# A nanobody interface with a clostridial histidine kinase

The target is a histidine kinase from Clostridium.

Target sequence: MINEKIEALQTANEYLYSLKSGVLKLVQLMQEEKEQEAILLIPQISDGIDWIIKVINLTKDVQKRDIELDNINEHLETIIEALENEDYILVSDIFNYEIIPILDRIHDKIKVSIEN

Starting nanobody, numbered sequentially along the chain: QWQLVESGGGLVQAGGSLRLSCTASGFTDGDYTMGWYRQTAGNEREWVALINSRGRSFYADSVKGRFTISRDNAKNTVYLQMNSLKPEDTAVYYCTAISFDYVGPGYLQYWGQGTPVTVSS

Predicted complex (target, then binder):
């Protein structure tokens, strides 16, 4: 229903603050060489991103501007490969320089869609 | 209150197999990650395998291809099938769970008491 779709976007708007904070915490932990603590956050962040993708796909008919997701799954796949190869610098870099900007753009477009 | 109960540890010969299980109880509904860390004396806990609520699995390089994590959400149980065990797999294995989907302020992390695994040559 349209009301449920707008409510889902409102929930995603609030959730994106927490998701971005978690990604930045992961980057901070990697910079502090606390890799074991950072690793525990990655499956949670992956679940959160998957949920955002689902919300975006299910709400397309109420979005005021198209919200593009094309790269984010490729970045997650690269993160998983990097993690399993113990390339923690690459994991941190993809989160910080690829994932955060994508989440920022998604967040901005969600805010536009729930205004007025 | 969350409780995590591990079982399945013990003594095994190199090349052998063990299956660890961990049952979570006392938690309310929600998405959560479960998995296994391990610890040897004088070292911090290191990750072994993690599985999120949707079934996506993550493995440390040292165990890829030998260990398999799975979960039964109806029983709130996570399993670690450990094959081709090596003496360097000897450790105390800890089940862990995180009770919230969000990684920001307020997430809660739980640990079991640990189950010892000894792999002899």
């Amino acid at each position: 229903m349209i009301n449920e779709k707008i409510e889902a976007l409102q929930t995603a708007n609030e959730y994106l603050y927490s998701l971005k904070s978690g990604v930045l915490k992961l980057v901070q932990l990697m910079q502090e060489e606390k890799e074991q603590e950072a690793i525990l956050l990655i499956p949670q962040i992956s679940d959160g991103i998957d949920w955002i993708i689902k919300v975006i796909n299910l709400t397309k008919d109420v979005q005021k501007r198209d919200i593009e997701l094309d790269n984010i799954n490729e970045h997650l796949e690269t993160i998983i490969e990097a993690l399993e190869n113990e390339d923690y610098i690459l994991v941190s870099d993809i989160f910080n320089y690829e994932i955060i900007p994508i989440l920022d753009r998604i967040h901005d477009k969600i805010k536009v869609s729930i205004e007025n | 209150q969350w409780q995590l109960v591990e079982s399945g540890g013990g003594l095994v010969q190199a090349g052998g197999s063990l299956r660890l299980s961990c049952t979570a109880s006392g938690f309310t509904d929600g998405d959560y990650t479960m998995g296994w860390y391990r610890q040897t004396a004088g070292n911090e806990r290191e990750w072994v395998a993690l599985i999120n609520s949707r079934g996506r699995s993550f493995y440390a390089d040292s165990v890829k291809g030998r260990f398999t994590i799975s979960r039964d959400n109806a029983k709130n149980t996570v399993y670690l099938q450990m094959n081709s065990l090596k003496p360097e797999d000897t450790a105390v294995y800890y089940c862990t769970a995180i009770s919230f989907d969000y990684v920001g302020p307020g997430y809660l992390q739980y640990w079991g008491q640990g189950t010892p695994v000894t792999v002899s040559s």

All structures and binding outcomes here come from computation, and none has been measured.

## The CDR loops against the target's helices

The first mutant combines p.Leu50Asn in CDR2 with p.Tyr102Lys and p.Val103Met in CDR3, and is predicted to bind more weakly. Originally, binder Leu50 rests on target Ile39, Leu40 and Pro43, while binder Tyr102 meets target Tyr15 and Ser18, which binder Val103 only grazes. The mutant cannot be placed reliably. Polar asparagine plausibly suits a hydrophobic patch poorly, but any of the edits could be responsible.

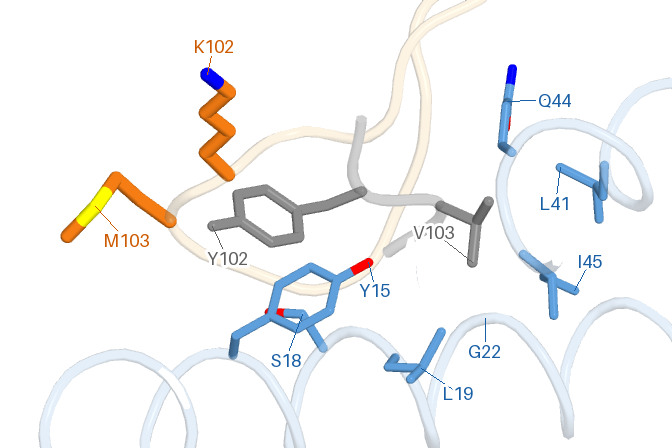
Edits p.Tyr102Lys and p.Val103Met are overlaid on the earlier pose near target Tyr15, Ser18 and Leu41, with old side chains gray, new ones orange and target residues blue. The close-ups each come from a single predicted structure, whose polar contacts are dashed; the text goes by what most predictions agree on, which may be fewer bonds.

Together, p.Phe58Asp and p.Phe100Tyr are predicted to be damaging. In CDR2, Phe58 covers target Pro43 and Ile80, whereas Phe100 in CDR3 hardly reaches target Gln44. The new contacts are uncertain, but trading a ring for a charge on a nonpolar surface seems the likelier cost.

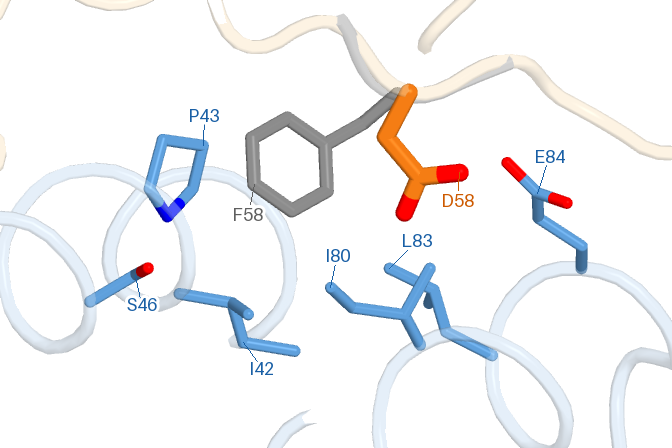
Edit p.Phe58Asp is overlaid on the earlier pose near target Pro43 and Ile80.

On its own, p.Asn52Ile is predicted to weaken binding. Binder Asn52 lies against target Pro43 and hydrogen-bonds to target Asp47. An isoleucine side chain cannot donate that bond, which may explain why no dependable arrangement emerges.

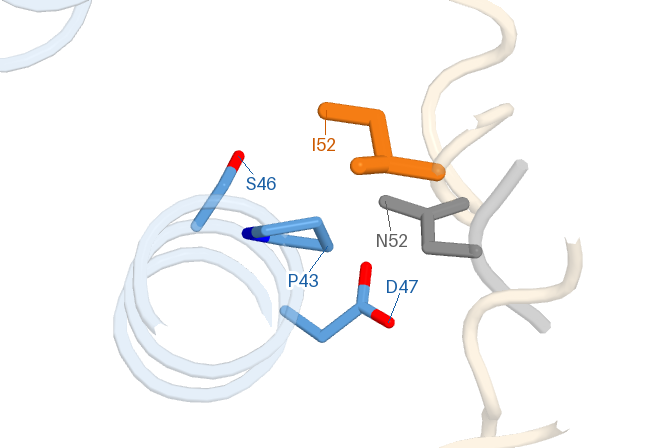
Edit p.Asn52Ile appears beside target Pro43, Ser46 and Asp47.

In CDR1, p.Thr33Trp is predicted to destabilize the complex. The small threonine sits on target Pro43. Tryptophan may be too bulky there, although its placement is unresolved.

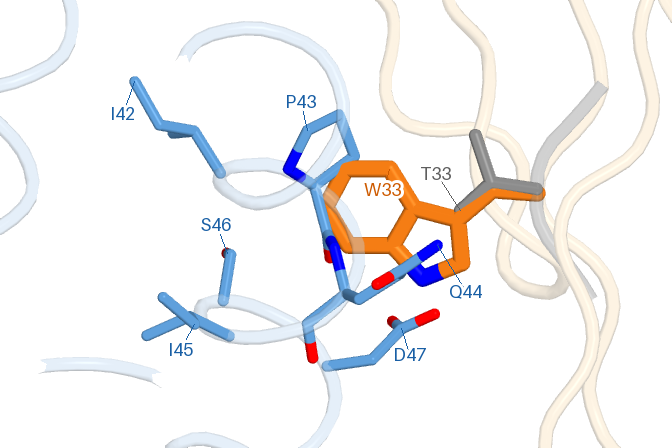
Edit p.Thr33Trp is overlaid on the earlier pose near target Pro43 and Gln44.

## Around target Leu40 and Asp47

The CDR3 edit p.Ile98Val is predicted to be advantageous, and this mutant replaces the start as the parent sequence, the best design so far, on which further edits are made. Valine keeps isoleucine's contact with target Leu40 despite being a carbon smaller. Elsewhere, binder Arg54 is no longer near the like-charged target Lys54, but the local contacts do not explain the gain.

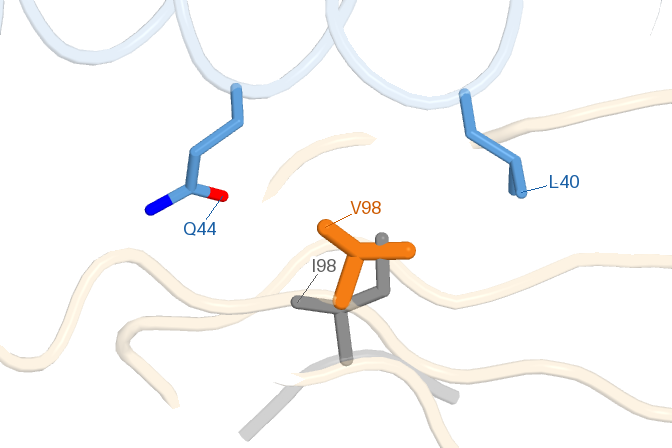
Edit p.Ile98Val is shown with target Leu40 and Gln44.

A mutant carrying p.Leu50Val, p.Arg56Gln and p.Ser99Arg is predicted to bind more weakly. In CDR2, the shorter Val50 loses target Ile39, and Gln56 only skims target Ile80, where arginine packed. Binder position 99 stays at the fringe of target Gln44. The lost packing may outweigh a new salt bridge from binder Arg54 to target Asp50.

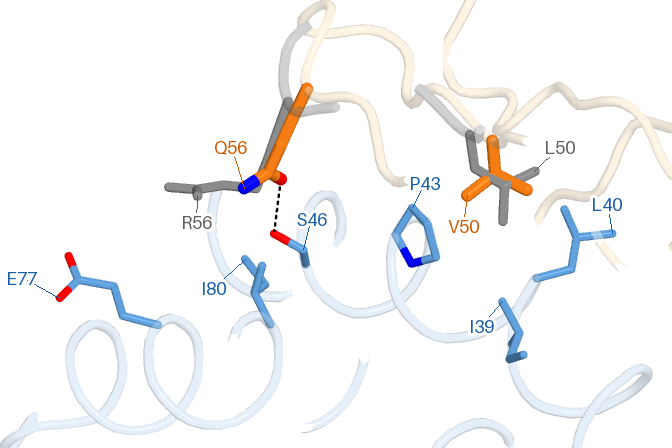
Edits p.Leu50Val and p.Arg56Gln appear with target Ile39, Leu40, Pro43 and Ile80.

With p.Asn52Ser, the nanobody is predicted to bind more tightly, and the edit joins the parent sequence. By this stage binder Asn52 touches target Pro43 and Asp47 without its earlier hydrogen bond. Serine keeps the proline contact and bonds to the aspartate, suggesting that a short donor fits better. The gain comes although binder Thr33 loses its bonding to target Gln44 and binder Phe100 leaves target Gly22.

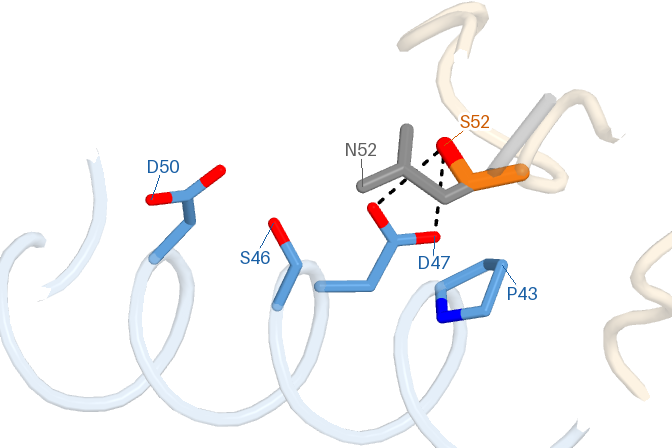
Edit p.Asn52Ser is shown near target Pro43 and Asp47.

The pair p.Ser99Thr and p.Gln109Glu in CDR3 is predicted to be tolerated, with no clear gain, and is not kept. Binder Thr99 just reaches target Gln44, and glutamate leans on target Leu40 as the similarly shaped glutamine does. Added backbone hydrogen bonds from binder Asp31 and Thr33 to target Gln44, and the return of binder Phe100 to target Gly22, bring no evident benefit.

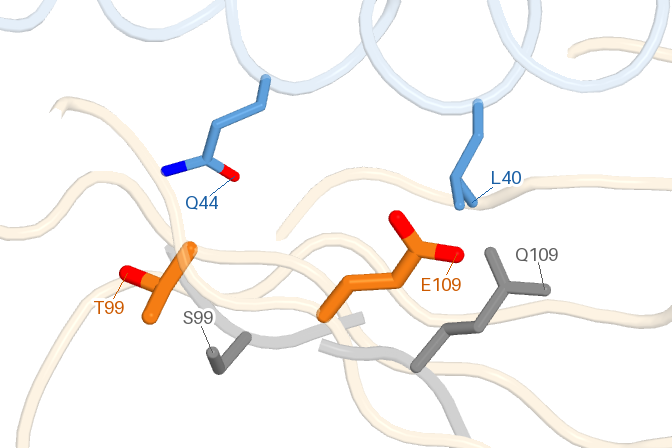
Edits p.Gln109Glu and p.Ser99Thr appear with target Leu40 and Gln44.

The edit p.Leu50Trp is predicted to be severely damaging. Leucine fits against target Ile39, Leu40 and Pro43, while the mutant finds no convincing binding mode. Both residues are hydrophobic, so size and shape probably matter here too.

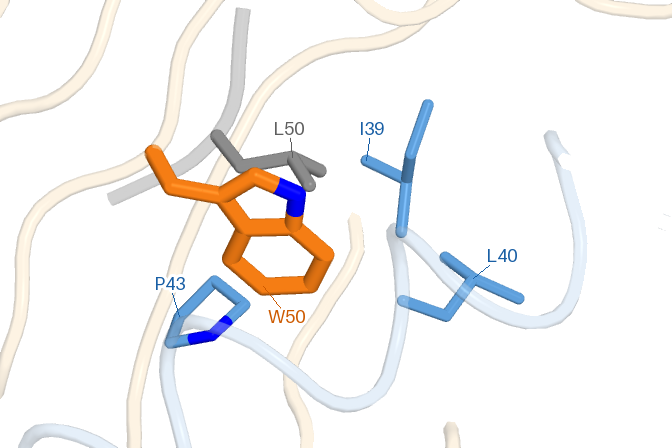
Edit p.Leu50Trp is shown with target Ile39, Leu40 and Pro43.

## The flanks at target Glu84 and Ser18

In CDR2, p.Tyr59His is predicted to leave binding about the same, so the parent sequence stands. A glancing contact with target Glu84 becomes a backbone hydrogen bond, which needs no particular side chain.

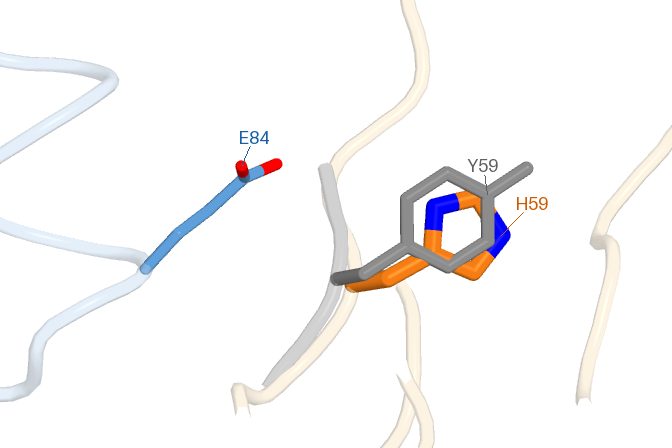
Edit p.Tyr59His appears beside target Glu84.

Combining p.Ser53Ala and p.Tyr102Phe is predicted to strengthen binding, and both carry forward. Binder Tyr102 has by now no persistent contact, but Phe102 nestles among target Ser18, Leu19, Gly22, Leu41, Gln44 and Ile45. Dropping the hydroxyl plausibly lets the ring enter this largely nonpolar site between helices. Binder Ala53 bonds to target Asp47 through its backbone, in place of serine's bond, and binder Gln109 leaves target Leu40. Neither edit is tested alone.

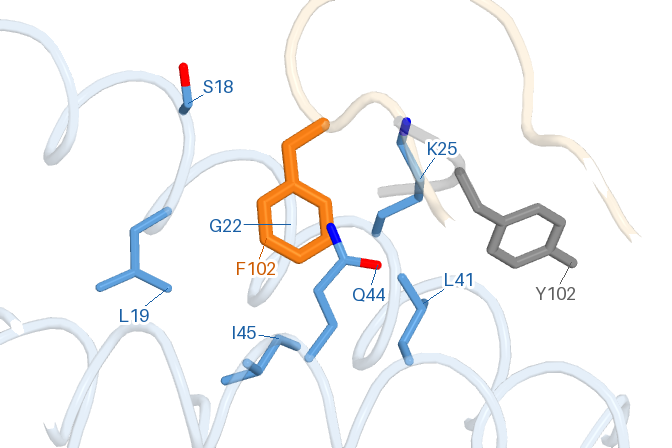
Edit p.Tyr102Phe is shown among target Leu19, Gly22, Leu41 and Ile45, with the old binder overlaid on the new pose.

The set p.Arg56Leu, p.Ser99Arg and p.Phe102Trp is predicted to destabilize the complex greatly. Leucine cannot reproduce binder Arg56's salt bridge to target Asp50 or its hydrogen bond to target Ser46. Tryptophan may overfill the phenylalanine site, while binder Ser99 has little contact to lose. Without a trustworthy model of the mutant complex, these remain conjectures.

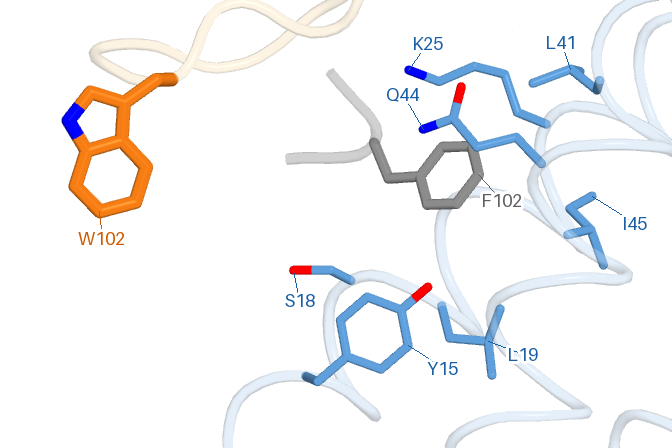
Edit p.Phe102Trp is overlaid on the earlier pose near target Leu19, Leu41 and Ile45.

Next door, p.Val103Asn is predicted to be tolerated, and is not adopted. Asparagine retains valine's contact with target Ser18 and adds a hydrogen bond, which perhaps only repays the cost of shedding water.

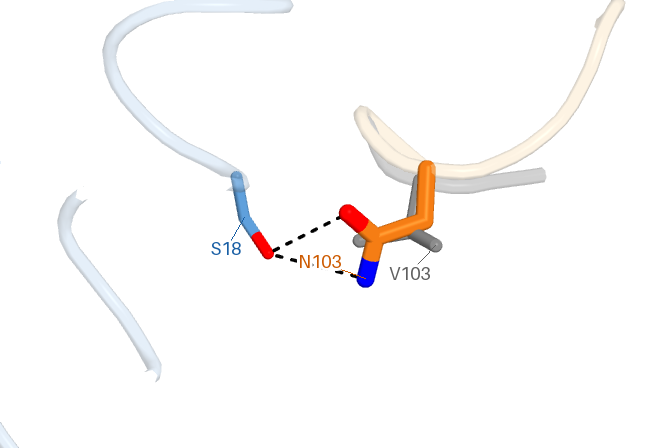
Edit p.Val103Asn appears beside target Ser18.

## CDR2 and neighboring CDR1

The mutant with p.Leu50Ile, p.Arg54Gly and p.Ser57Gly is predicted to bind far more weakly. Binder Ile50, branched differently from leucine, loses target Leu40, although binder Gln109 regains it. Binder Gly54 keeps the backbone bond to target Asp47 but lacks arginine's packing there, and position 57 still only brushes target Glu84. The glycines may also make the loop too flexible, though the causes cannot be separated.

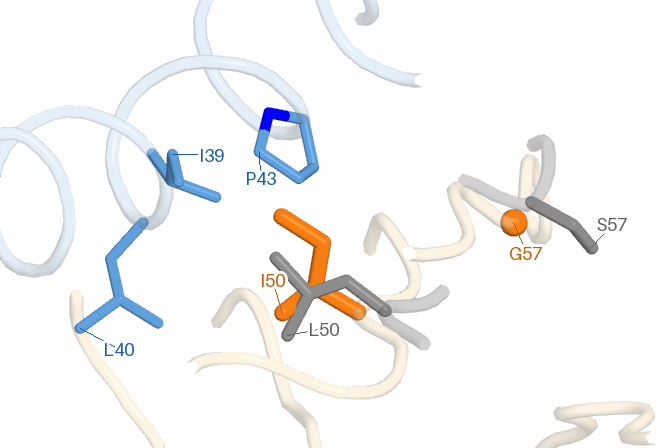
Edits p.Leu50Ile and p.Ser57Gly are shown with target Ile39, Leu40 and Pro43.

Pairing p.Ser52Gly with the CDR3 edit p.Gly104Thr is predicted to weaken binding sharply. Binder Gly52 gives up the hydrogen bond to target Asp47 and most contact with target Pro43. Binder Thr104 loses glycine's faint contact with target Lys25 and may restrict the bend of its loop, so either edit could contribute.

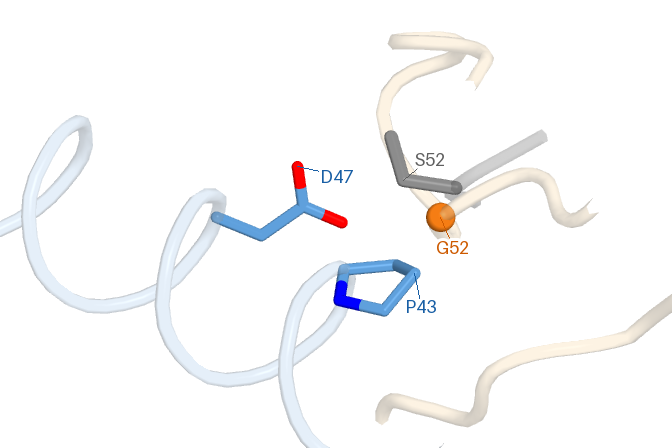
Edit p.Ser52Gly appears with target Pro43 and Asp47.

By itself, p.Phe58Thr is predicted to be highly damaging. The ring spans target Ile42, Pro43 and Ile80, whereas threonine meets only target Leu83. Binder Ala53 and Arg54 also lose their backbone bonds to target Asp47, and framework Tyr37 leaves target Leu40. New contacts with target Ser46 and Leu40 do not compensate, suggesting that the ring helps seat the whole loop.

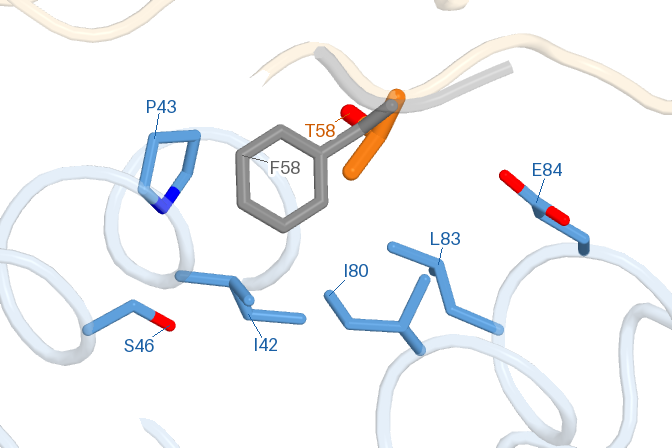
Edit p.Phe58Thr is shown with target Ile42, Pro43, Ile80 and Leu83.

Together, p.Asp29Phe, p.Arg54Phe and p.Ser99Leu are predicted to stabilize the complex, and all enter the parent sequence. Binder Phe54 preserves the contacts with target Asp47, adds packing against target Trp51 and removes a positive charge near target Lys54. That is a plausible but unisolated cause, as binder position 29 stays out of steady contact and position 99 remains marginal. Elsewhere, binder Tyr107 gains target Glu37, and framework Trp47 loses its backbone bond to target Gln36.

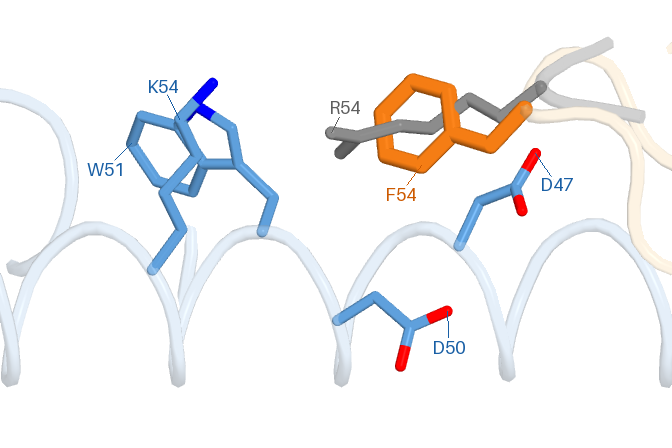
Edit p.Arg54Phe appears with target Asp47, Trp51 and Lys54.

The edit p.Ser57Arg is predicted to be neutral, leaving the parent sequence unchanged. Like serine, arginine scarcely reaches target Glu84, so the opposite charges form no salt bridge.

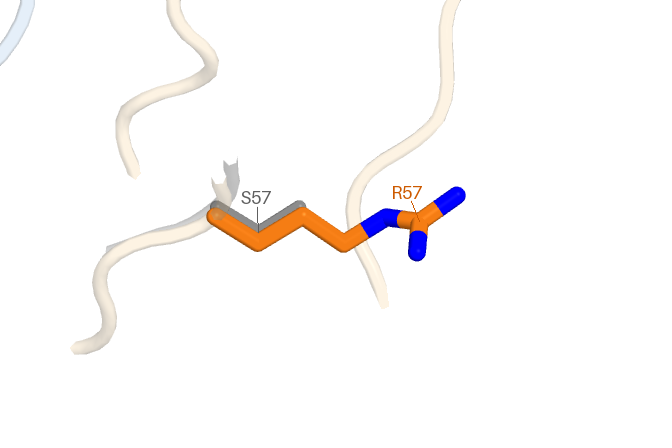
Edit p.Ser57Arg is shown with no target residue close enough to draw.

With p.Thr33Phe and p.Tyr59Lys, the nanobody is predicted to bind much more weakly. Binder Lys59 keeps the backbone bond that tyrosine now makes to target Glu84. Binder Phe33 retains target Pro43 and reaches target Leu40, but binder Tyr37, Leu50 and Val98 all lose that leucine. The ring probably crowds out its neighbors, a loss that a new contact between binder Phe58 and target Leu83 does not repay.

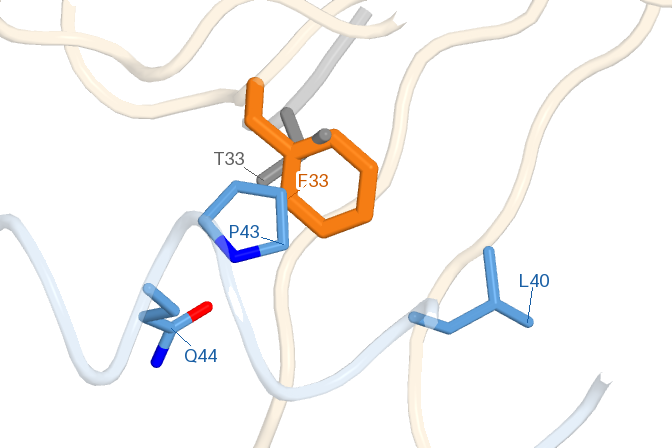
Edit p.Thr33Phe appears with target Leu40, Pro43 and Gln44.

## The whole interface

The best design overall carries p.Asp29Phe, p.Asn52Ser, p.Ser53Ala, p.Arg54Phe, p.Ile98Val, p.Ser99Leu and p.Tyr102Phe. It is predicted to bind far more tightly than the start, with a confidently modelled interface.

Its sequence: QWQLVESGGGLVQAGGSLRLSCTASGFTFGDYTMGWYRQTAGNEREWVALISAFGRSFYADSVKGRFTISRDNAKNTVYLQMNSLKPEDTAVYYCTAVLFDFVGPGYLQYWGQGTPVTVSS

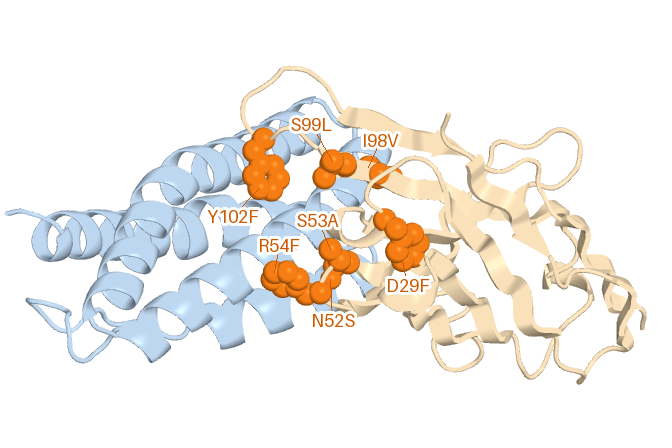
The final complex shows the target in pale blue and the binder in pale orange, with side chains that differ from the start as orange spheres.

The predictions favor closely fitted nonpolar side chains over target Leu40, Pro43 and Ile80: leucine at binder position 50, phenylalanine at 58 and valine at 98, beside a small threonine at 33. At target Asp47 they favor a short donor, binder Ser52, supported by backbone bonds from positions 53 and 54, while binder Arg56 pairs with target Asp50. On the evidence of combined edits, they also favor phenylalanine at binder position 102, between target Leu19 and Leu41, and at 54, against target Trp51.

Binder positions 57, 59, 103 and 109 each accept a substitution with little predicted effect. The changes to avoid, by these predictions, are large rings at 33 or 50, loss of the ring at 58 and loss of the donor at 52. Less certainly, they also argue against lysine or tryptophan at 102, replacing arginine at 56 and adding glycines to CDR2.